User: The target is type I restriction endonuclease subunit M from Methylophilaceae.

Target sequence: MITATLKEHCDAHQLNITPFIDQYAYKQWGELSLDDIAANNDELNEVAGHVLGKYNLPTGEDIYIETSWSDVERYTVVMFCGER

Starting antibody Fv, numbered sequentially along each chain: VH: DVQLQESGPSLVKPSQTLSLTCSVTGDSISRKFWSWIRKFPGNRLEYMGYVYLEGKTKYNPSLKSRISITRDTSKNQYYLDLNSVTTEDTATYYCANGGLEYWGQGTLVTVSA VL: DIVLTQSPATLSVTPGNSVSLSCRASQSVSRYLHWYQQKSHESPRLLIKYASFKESGIPSRFRGRGRGTRFRLSINSVETEDFGMYFCQQSDGFPLTFGGGTKLEIK

Predicted structure:
Amino acid sequence: MITATLKEHCDAHQLNITPFIDQYAYKQWGELSLDDIAANNDELNEVAGHVLGKYNLPTGEDIYIETSWSDVERYTVVMFCGER
Amino acid sequence: DVQLQESGPSLVKPSQTLSLTCSVTGDSISRKFWSWIRKFPGNRLEYMGYVYLEGKTKYNPSLKSRISITRDTSKNQYYLDLNSVTTEDTATYYCANGGLEYWGQGTLVTVSA
Amino acid sequence: DIVLTQSPATLSVTPGNSVSLSCRASQSVSRYLHWYQQKSHESPRLLIKYASFKESGIPSRFRGRGRGTRFRLSINSVETEDFGMYFCQQSDGFPLTFGGGTKLEIK
């Protein structure tokens, strides 16, 4: 899921966020600290957890891609840093 | 390192407009979200709203027609205007970035006749 | 508006002991729940974002847990600098809202 605010920005500037989603899908977490990268990688082995990637758009803004999961839910959100 | 600092009057009369400035150093305001928050006597915090890309805003419905948040990217500042204040608007006002990670020191604004 | 209810309102503790602070949301906020510390005459300090991610420089004795409507902040082996107010804040719904706070004080 992409937030409405980020989608409007991407549409207005003809930005494609698929490359960032691809990086995230390959566990390339972007502009995180080494500690946060390690924390993400440890979380992947848990039955319930969450991970966060941080990326910079060509227009200069920072975005998060966040995934949270448990035995009853799983969701991914793409949003501006500071939006949520 | 991002730093924020509030400035403006500490005393405002009822029915007037409360106007505050947030000066930002260490980052450009043009590409990020910037917020105003206030803390009432008794430790109640209220999120007031934000300004973001191209000057777009979103305001707490509790303040709707009274609040305006604007910015001046050339000065790296953003502003709060709150119209038609009453004594119930007495609070410490904070500016902060969109993620509420970096806060100004806060400025007490008293609304009194 | 999403209401955040913090309990207890005041928590008295001897340094060296551990404590747990509660925040309950009136509806699910997923993991979009954050914790702040505020000492007298200071601005709020972000401790934990997204329920469990510690901010840079936050001691390991702080730990956040929870999702949905129920969240906890734990402080293992409370130190004297930890006394003050603690607020939870949600960013799942607009407007952003804060809890009423828990005062952590020396016993």
């Amino acid at each position: 899921m992409i937030t409405a605010t980020l989608k409007e920005h991407c549409d207005a500037h003809q930005l494609n966020i698929t490359p960032f989603i691809d990086q995230y899908a390959y566990k390339q977490w972007g502009e995180l600290s080494l500690d946060d990268i390690a924390a993400n990688n440890d979380e992947l082995n848990e039955v319930a957890g969450h991970v966060l990637g941080k990326y910079n758009l060509p227009t200069g803004e920072d975005i998060y891609i966040e995934t949270s999961w448990s035995d009853v839910e799983r969701y991914t959100v793409v949003m501006f840093c500071g939006e949520r | 390192d991002v730093q924020l600092q509030e400035s403006g009057p500490s005393l405002v009369k009822p029915s007037q407009t409360l106007s505050l400035t947030c000066s930002v150093t260490g980052d450009s305001i043009s590409r990020k979200f910037w917020s105003w928050i206030r803390k009432f006597p008794g430790n109640r915090l209220e999120y007031m709203g934000y300004v973001y890309l191209e000057g777009k805003t979103k305001y707490n419905p509790s303040l709707k027609s009274r609040i305006s948040i604007t910015r001046d990217t050339s000065k790296n500042q953003y502003y709060l205007d709150l119209n038609s204040v009453t004594t119930e608007d007495t609070a410490t006002y904070y500016c902060a970035n969109g993620g509420l990670e970096y806060w100004g020191q806060g400025t007490l604004v008293t609304v009194s006749a | 508006d999403i209401v955040l209810t913090q309990s207890p309102a005041t928590l008295s503790v001897t340094p060296g002991n551990s404590v747990s602070l509660s925040c309950r949301a009136s509806q699910s906020v997923s993991r979009y729940l954050h914790w702040y510390q505020q000492k007298s005459h200071e601005s709020p300090r972000l401790l934990i974002k997204y329920a469990s991610f510690k901010e840079s420089g936050i001691p390991s004795r702080f730990r956040g847990r929870g999702r949905g409507t129920r969240f906890r902040l734990s402080i293992n082996s409370v130190e004297t600098e930890d006394f003050g107010m603690y607020f939870c804040q949600q960013s799942d719904g607009f407007p952003l809202t804060f809890g009423g706070g828990t005062k952590l004080e020396i016993k």

Advisor: Every structure, gain, loss and tie here is computed rather than measured.

User: The first design has tyrosine in place of heavy-chain Leu53, with asparagine, serine and methionine in place of light-chain Arg31, Tyr32 and Phe53. The originals touch target His9, His50, Leu52, Glu66, Met79, Phe80 and Arg84. Is that likely to hurt?

Advisor: Yes, predicted binding falls, and no reliable pose emerges. Losing two light-chain rings may matter, but the swaps cannot be judged separately.

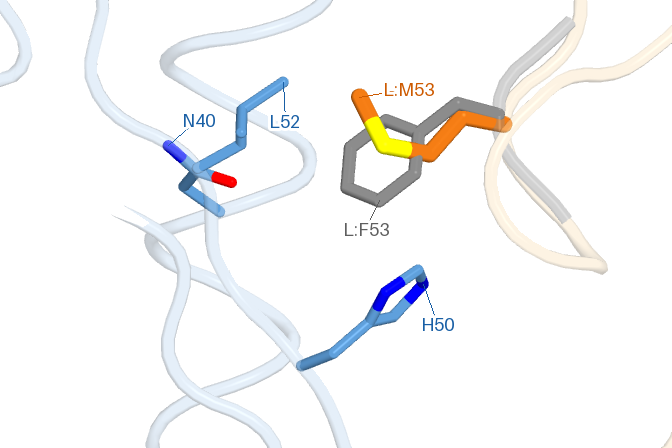
Methionine (orange) in place of light-chain Phe53 (gray), overlaid on the parent's pose near target Asn40, His50 and Leu52 (blue). Throughout, dashed lines are the polar contacts of just the one model drawn; the text goes by what most predictions agree on, which may be fewer bonds.

User: Heavy-chain Arg31 hydrogen-bonds to target Thr59's backbone, touches Gly60 and salt-bridges Glu61. Predict the consequence of lysine in its place.

Advisor: Probably no change in engagement. Lysine keeps the hydrogen bond and salt bridge, so either positive residue seems to serve, though two light-chain salt bridges disappear. The parent stays.

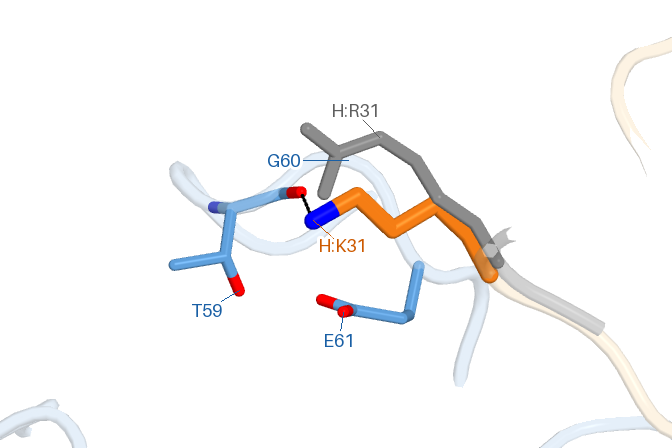
Lysine in place of heavy-chain Arg31, with target Thr59, Gly60 and Glu61.

User: Take leucine in place of heavy-chain Gly99, which grazes target Gly82, plus glutamate, glutamate and leucine in place of light-chain Arg31, Tyr32 and Phe53, which contact target His50, Leu52, Glu66, Met79 and Arg84. True or false: this costs binding.

Advisor: True, as predicted, and the pose is uncertain. Repulsion from target Glu66 and lost aromatic packing are both plausible causes.

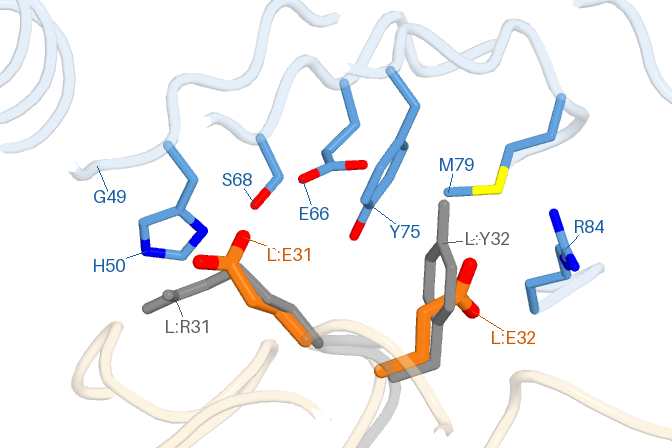
Glutamates in place of light-chain Arg31 and Tyr32, overlaid on the parent's pose near target His50, Glu66 and Arg84.

User: Light-chain Ser91 rests against target Arg84 and hydrogen-bonds to its backbone. Would threonine in its place be an upgrade?

Advisor: No, more of a predicted wash, so the parent stands. Both contacts persist, presumably because threonine also offers a small hydroxyl side chain.

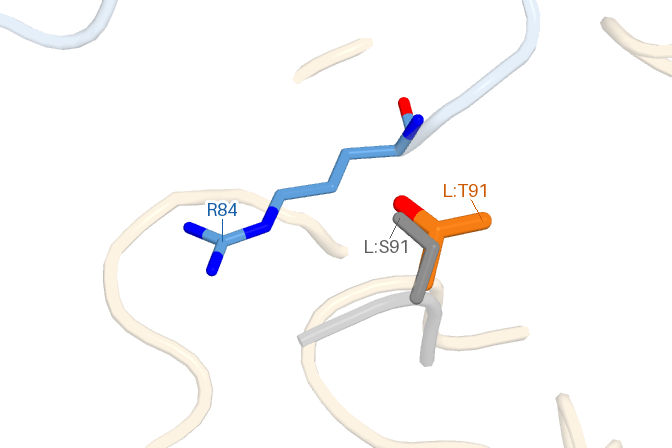
Threonine in place of light-chain Ser91, with target Arg84.

User: Heavy-chain Phe33 lies against target Phe80. Is leucine in its place likely to hurt?

Advisor: Yes, it likely does, and the model finds no dependable pose. Hydrophobicity alone seems insufficient; the flat ring may be needed.

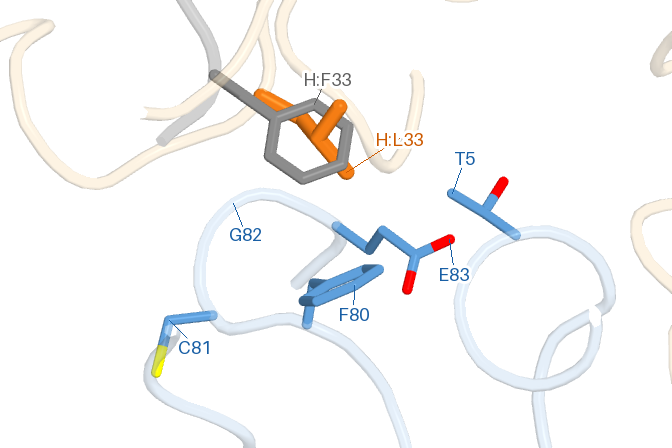
Leucine in place of heavy-chain Phe33, near target Phe80, Gly82 and Glu83.

User: Light-chain Ser30 touches target Tyr75. What would threonine in its place do?

Advisor: Engagement probably stays level. Threonine touches the same ring, and its extra methyl apparently adds little. The swap is not kept.

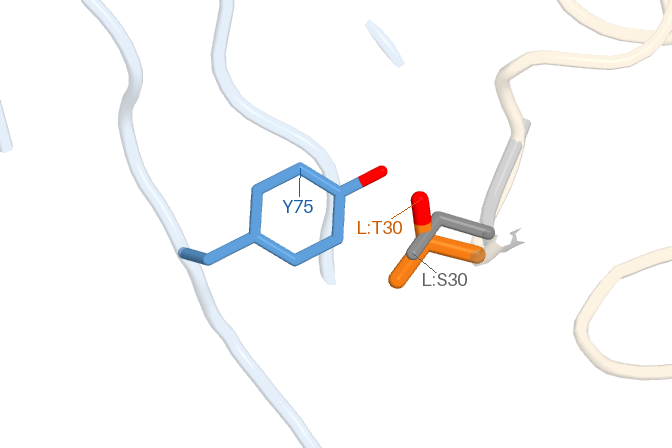
Threonine in place of light-chain Ser30, with target Tyr75.

User: Light-chain Leu96 has no consistent target contact. True or false: tyrosine in its place costs binding.

Advisor: False; predicted binding improves, and this becomes the parent. Tyrosine hydrogen-bonds to target Glu83's backbone, while heavy-chain Phe33 gains contact with target Gly82. The longer, hydroxyl-tipped side chain probably reaches a partner leucine cannot.

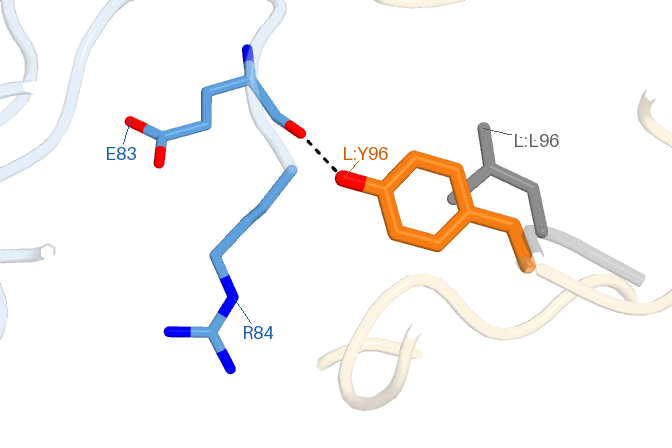
Tyrosine in place of light-chain Leu96, with target Glu83 and Arg84.

User: Heavy-chain Tyr52 packs against target Thr5. Suppose phenylalanine takes its place. Is that an upgrade?

Advisor: Yes, a predicted upgrade, and it carries forward. The ring keeps Thr5 and picks up target Phe80, which heavy-chain Leu53 releases. Dropping the hydroxyl may suit this hydrophobic spot.

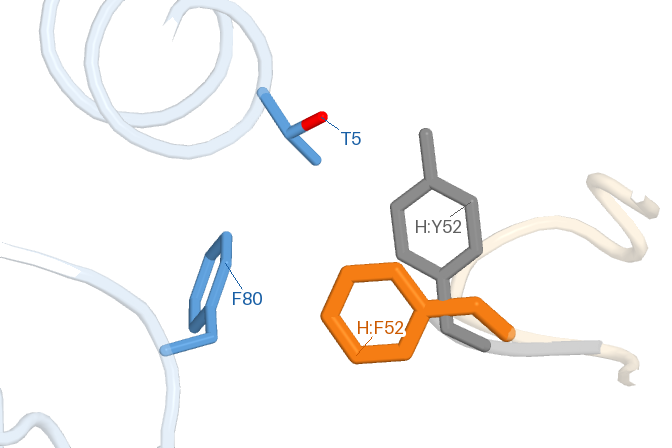
Phenylalanine in place of heavy-chain Tyr52, with target Thr5 and Phe80.

User: In this parent, heavy-chain Arg31 still engages target Thr59, Gly60 and Glu61. Would lysine in its place hurt?

Advisor: No, the interaction probably stays the same. Lysine reproduces those contacts, salt bridge included, suggesting that charge matters more than the tip's shape. Arginine remains in the parent.

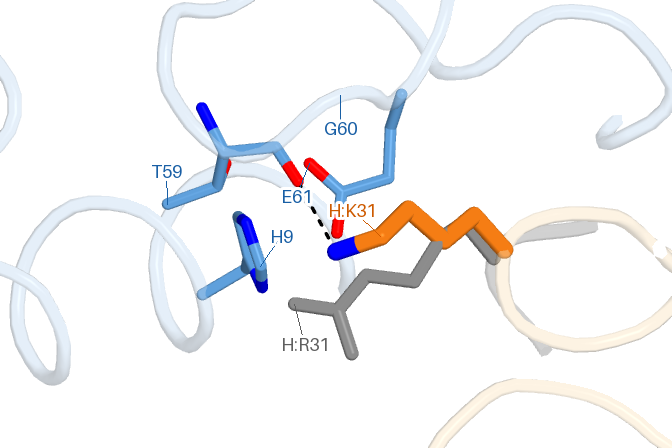
Lysine in place of heavy-chain Arg31, near target Thr59, Gly60 and Glu61.

User: Heavy-chain Leu100 makes no lasting target contact. Predict the effect of arginine in its place.

Advisor: Probably stronger engagement, making this the new parent. Arginine hydrogen-bonds to the backbone of target Arg84, the last residue shown. That long polar reach seems to outweigh lost packing on target His9 and Leu52.

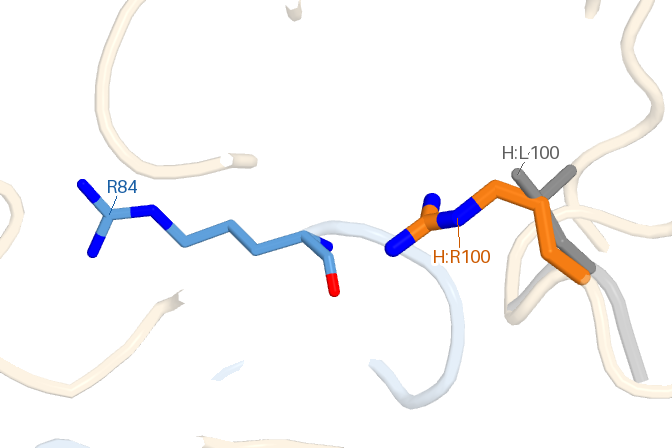
Arginine in place of heavy-chain Leu100, with target Arg84.

User: Heavy-chain Gly98 only brushes target Gly82. True or false: alanine in its place costs binding.

Advisor: True, the model expects a loss. Alanine presses against Gly82, but heavy-chain Phe33 loses its contact there. Even a methyl may crowd out a more useful neighbor.

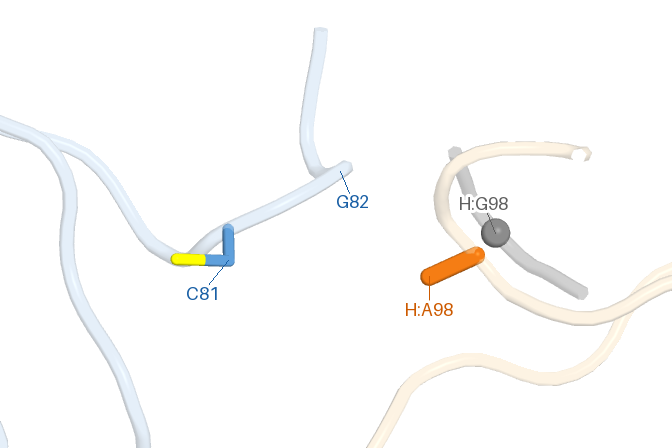
Alanine in place of heavy-chain Gly98, with target Cys81 and Gly82.

User: Suppose lysine and histidine go in place of heavy-chain Arg31 and Lys32, and leucine and threonine in place of light-chain Ser30 and Ser91. Arg31 holds target Thr59 through Glu61, Ser91 holds target Arg84, and the others currently lack steady contacts. An upgrade?

Advisor: Yes, by prediction, and all four enter the parent. Lys31 and Thr91 preserve the old contacts, Leu30 meets target Tyr75, and His32 skims target Asp62. The first two were neutral alone in earlier parents, so the others may contribute, but none is isolated here.

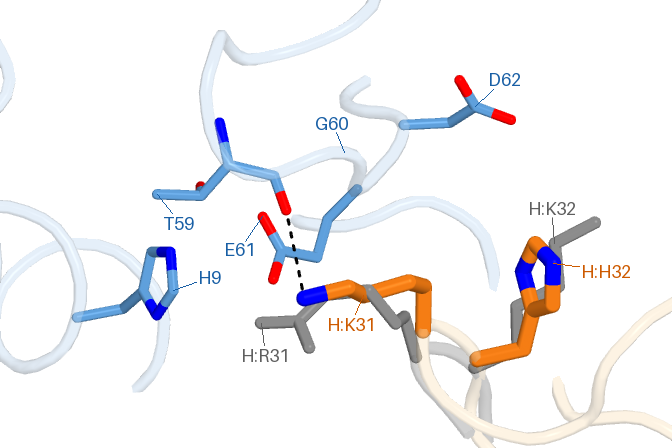
Lysine and histidine in place of heavy-chain Arg31 and Lys32, near target Thr59, Glu61 and Asp62.

User: Consider histidine in place of heavy-chain Leu53, now against target Glu61, with serine, glutamine and valine in place of light-chain Arg31, Tyr32 and Tyr50. Those three cover target His50, Leu52, Tyr64, Glu66, Ser68, Met79 and Arg84. Is that likely to hurt?

Advisor: Yes, the predicted loss is large. All three light-chain replacements make hydrogen bonds, but the tyrosines' packing on target Met79 and its neighbors vanishes. His53 makes only glancing contact, and heavy-chain Lys31 loses its salt bridge. Polar bonds apparently cannot replace that coverage, though no single swap can be blamed.

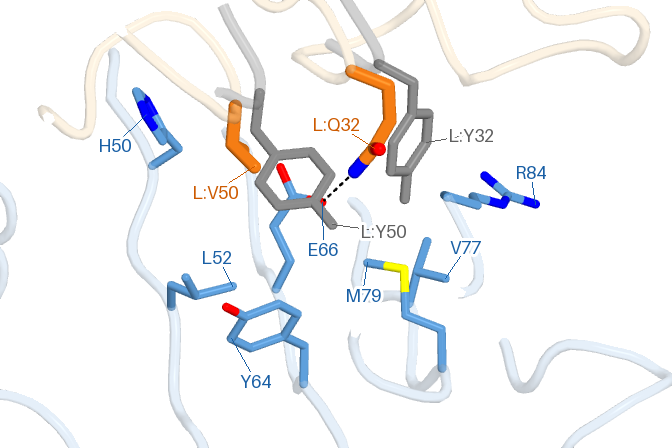
Valine and glutamine in place of light-chain Tyr50 and Tyr32, near target Tyr64, Glu66, Met79 and Arg84.

User: Heavy-chain Phe33 now spans target Phe80, Gly82 and Glu83. Predict the consequence of lysine in its place.

Advisor: Probably much weaker engagement. Lysine hydrogen-bonds to the Gly82 and Glu83 backbones but abandons Phe80, and heavy-chain Lys31's salt bridge breaks. Together with the leucine result, this suggests the position needs a ring.

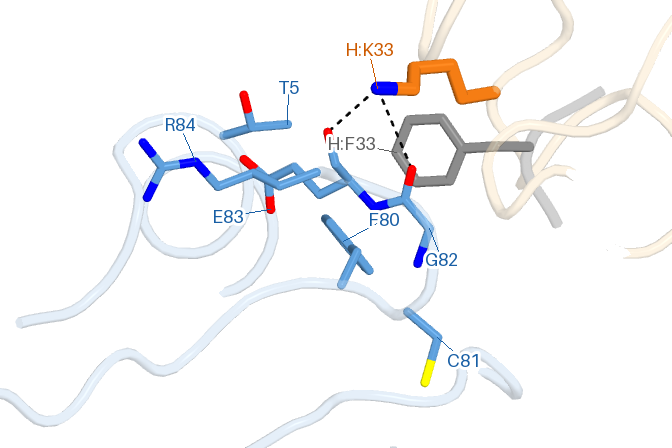
Lysine in place of heavy-chain Phe33, near target Phe80, Gly82 and Glu83.

User: Heavy-chain Gly99 sits just within reach of target Gly82. True or false: arginine in its place costs binding.

Advisor: True, and heavily in the prediction. Arginine reaches target Tyr64 and Cys81 but brings its positive charge near target Lys54, while light-chain Lys49 loses its hydrogen bond to Tyr64. Repulsion and crowding probably both contribute.

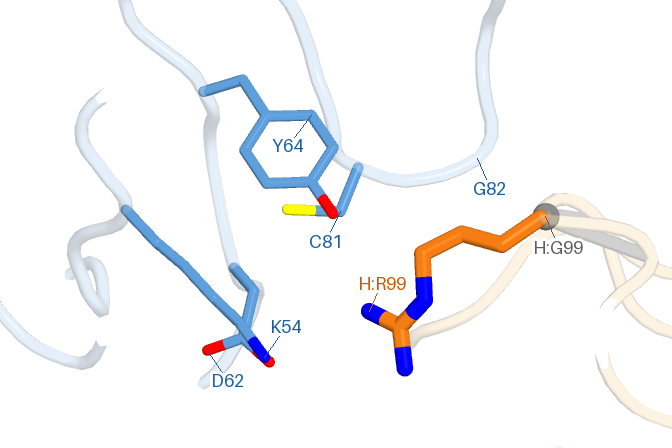
Arginine in place of heavy-chain Gly99, near target Lys54, Tyr64 and Cys81.

User: Suppose threonine and tyrosine go in place of heavy-chain Lys31 and Glu101, and histidine and lysine in place of light-chain Arg31 and Tyr96. Respectively, the originals salt-bridge target Glu61, graze Tyr64, contact His50 and Ser68, and bond to Glu83's backbone. An upgrade?

Advisor: No, a predicted downgrade. His31 hydrogen-bonds to target Glu66 and Tyr75, Lys96 bonds to target Gly82's backbone instead, and Tyr101 still only grazes. However, Thr31 gives up the salt bridge and the Thr59 bond, and light-chain Asp92 loses its salt bridge to target Arg84. Those losses may outweigh the gains.

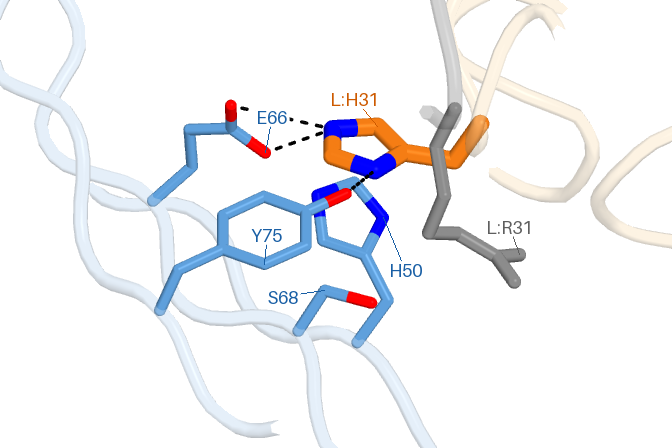
Histidine in place of light-chain Arg31, with target His50, Glu66, Ser68 and Tyr75.

User: Heavy-chain Lys31 bonds to target Thr59's backbone and pairs with Glu61. Is alanine in its place likely to hurt?

Advisor: Yes, it likely hurts. Alanine touches Glu61 but forms neither bond, and light-chain Arg67 loses its salt bridge to target Glu73. Since arginine and lysine perform alike, a long positive side chain seems to be what counts.

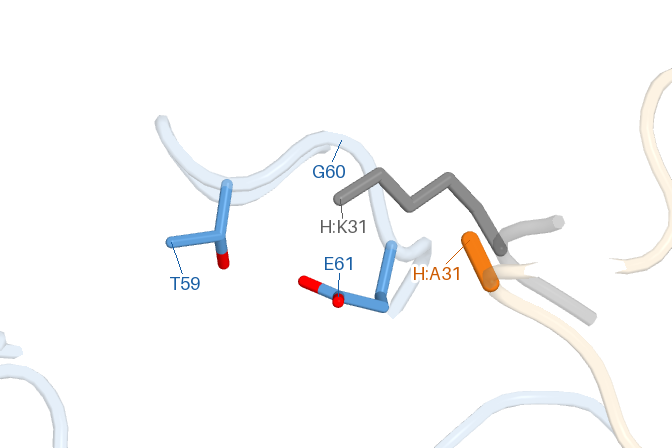
Alanine in place of heavy-chain Lys31, with target Thr59, Gly60 and Glu61.

User: Which design comes out best, and what does this target want?

Advisor: The best is the current parent, with heavy-chain Lys31, His32, Phe52 and Arg100 and light-chain Leu30, Thr91 and Tyr96. It is predicted to bind far better than the start, with moderate confidence in its interface.

Final sequence: VH: DVQLQESGPSLVKPSQTLSLTCSVTGDSISKHFWSWIRKFPGNRLEYMGYVFLEGKTKYNPSLKSRISITRDTSKNQYYLDLNSVTTEDTATYYCANGGREYWGQGTLVTVSA VL: DIVLTQSPATLSVTPGNSVSLSCRASQSVLRYLHWYQQKSHESPRLLIKYASFKESGIPSRFRGRGRGTRFRLSINSVETEDFGMYFCQQTDGFPYTFGGGTKLEIK

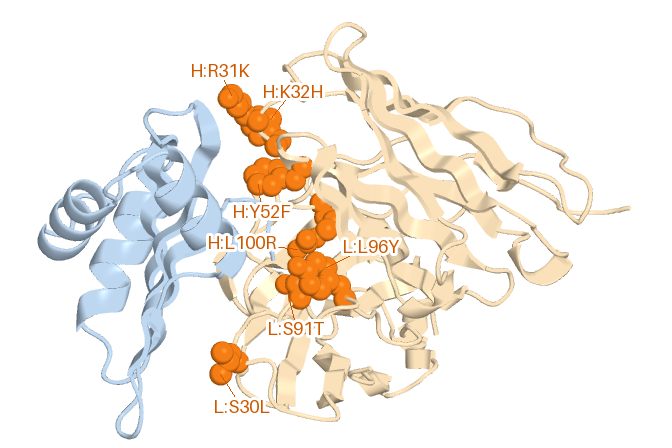
The final complex, target pale blue and binder pale orange, with side chains that differ from the start as orange spheres.

The predictions favor aromatic cover: phenylalanines at heavy-chain 33 and 52 around target Phe80, and, on evidence from combined swaps, light-chain Tyr32, Tyr50 and Phe53 over target His50, Leu52, Tyr64 and Met79. They favor long hydrogen-bond donors, light-chain Tyr96 and heavy-chain Arg100, reaching the backbone of target Glu83 and Arg84, with serine or threonine at light-chain 91. Heavy-chain 31 does best with lysine or arginine facing target Glu61. The best model also retains salt bridges from light-chain Arg67 and Asp92 to target Glu73 and Arg84.

They disfavor enlarging heavy-chain Gly98 or Gly99, placing positive charge beside target Lys54, and trading aromatic packing for hydrogen bonds.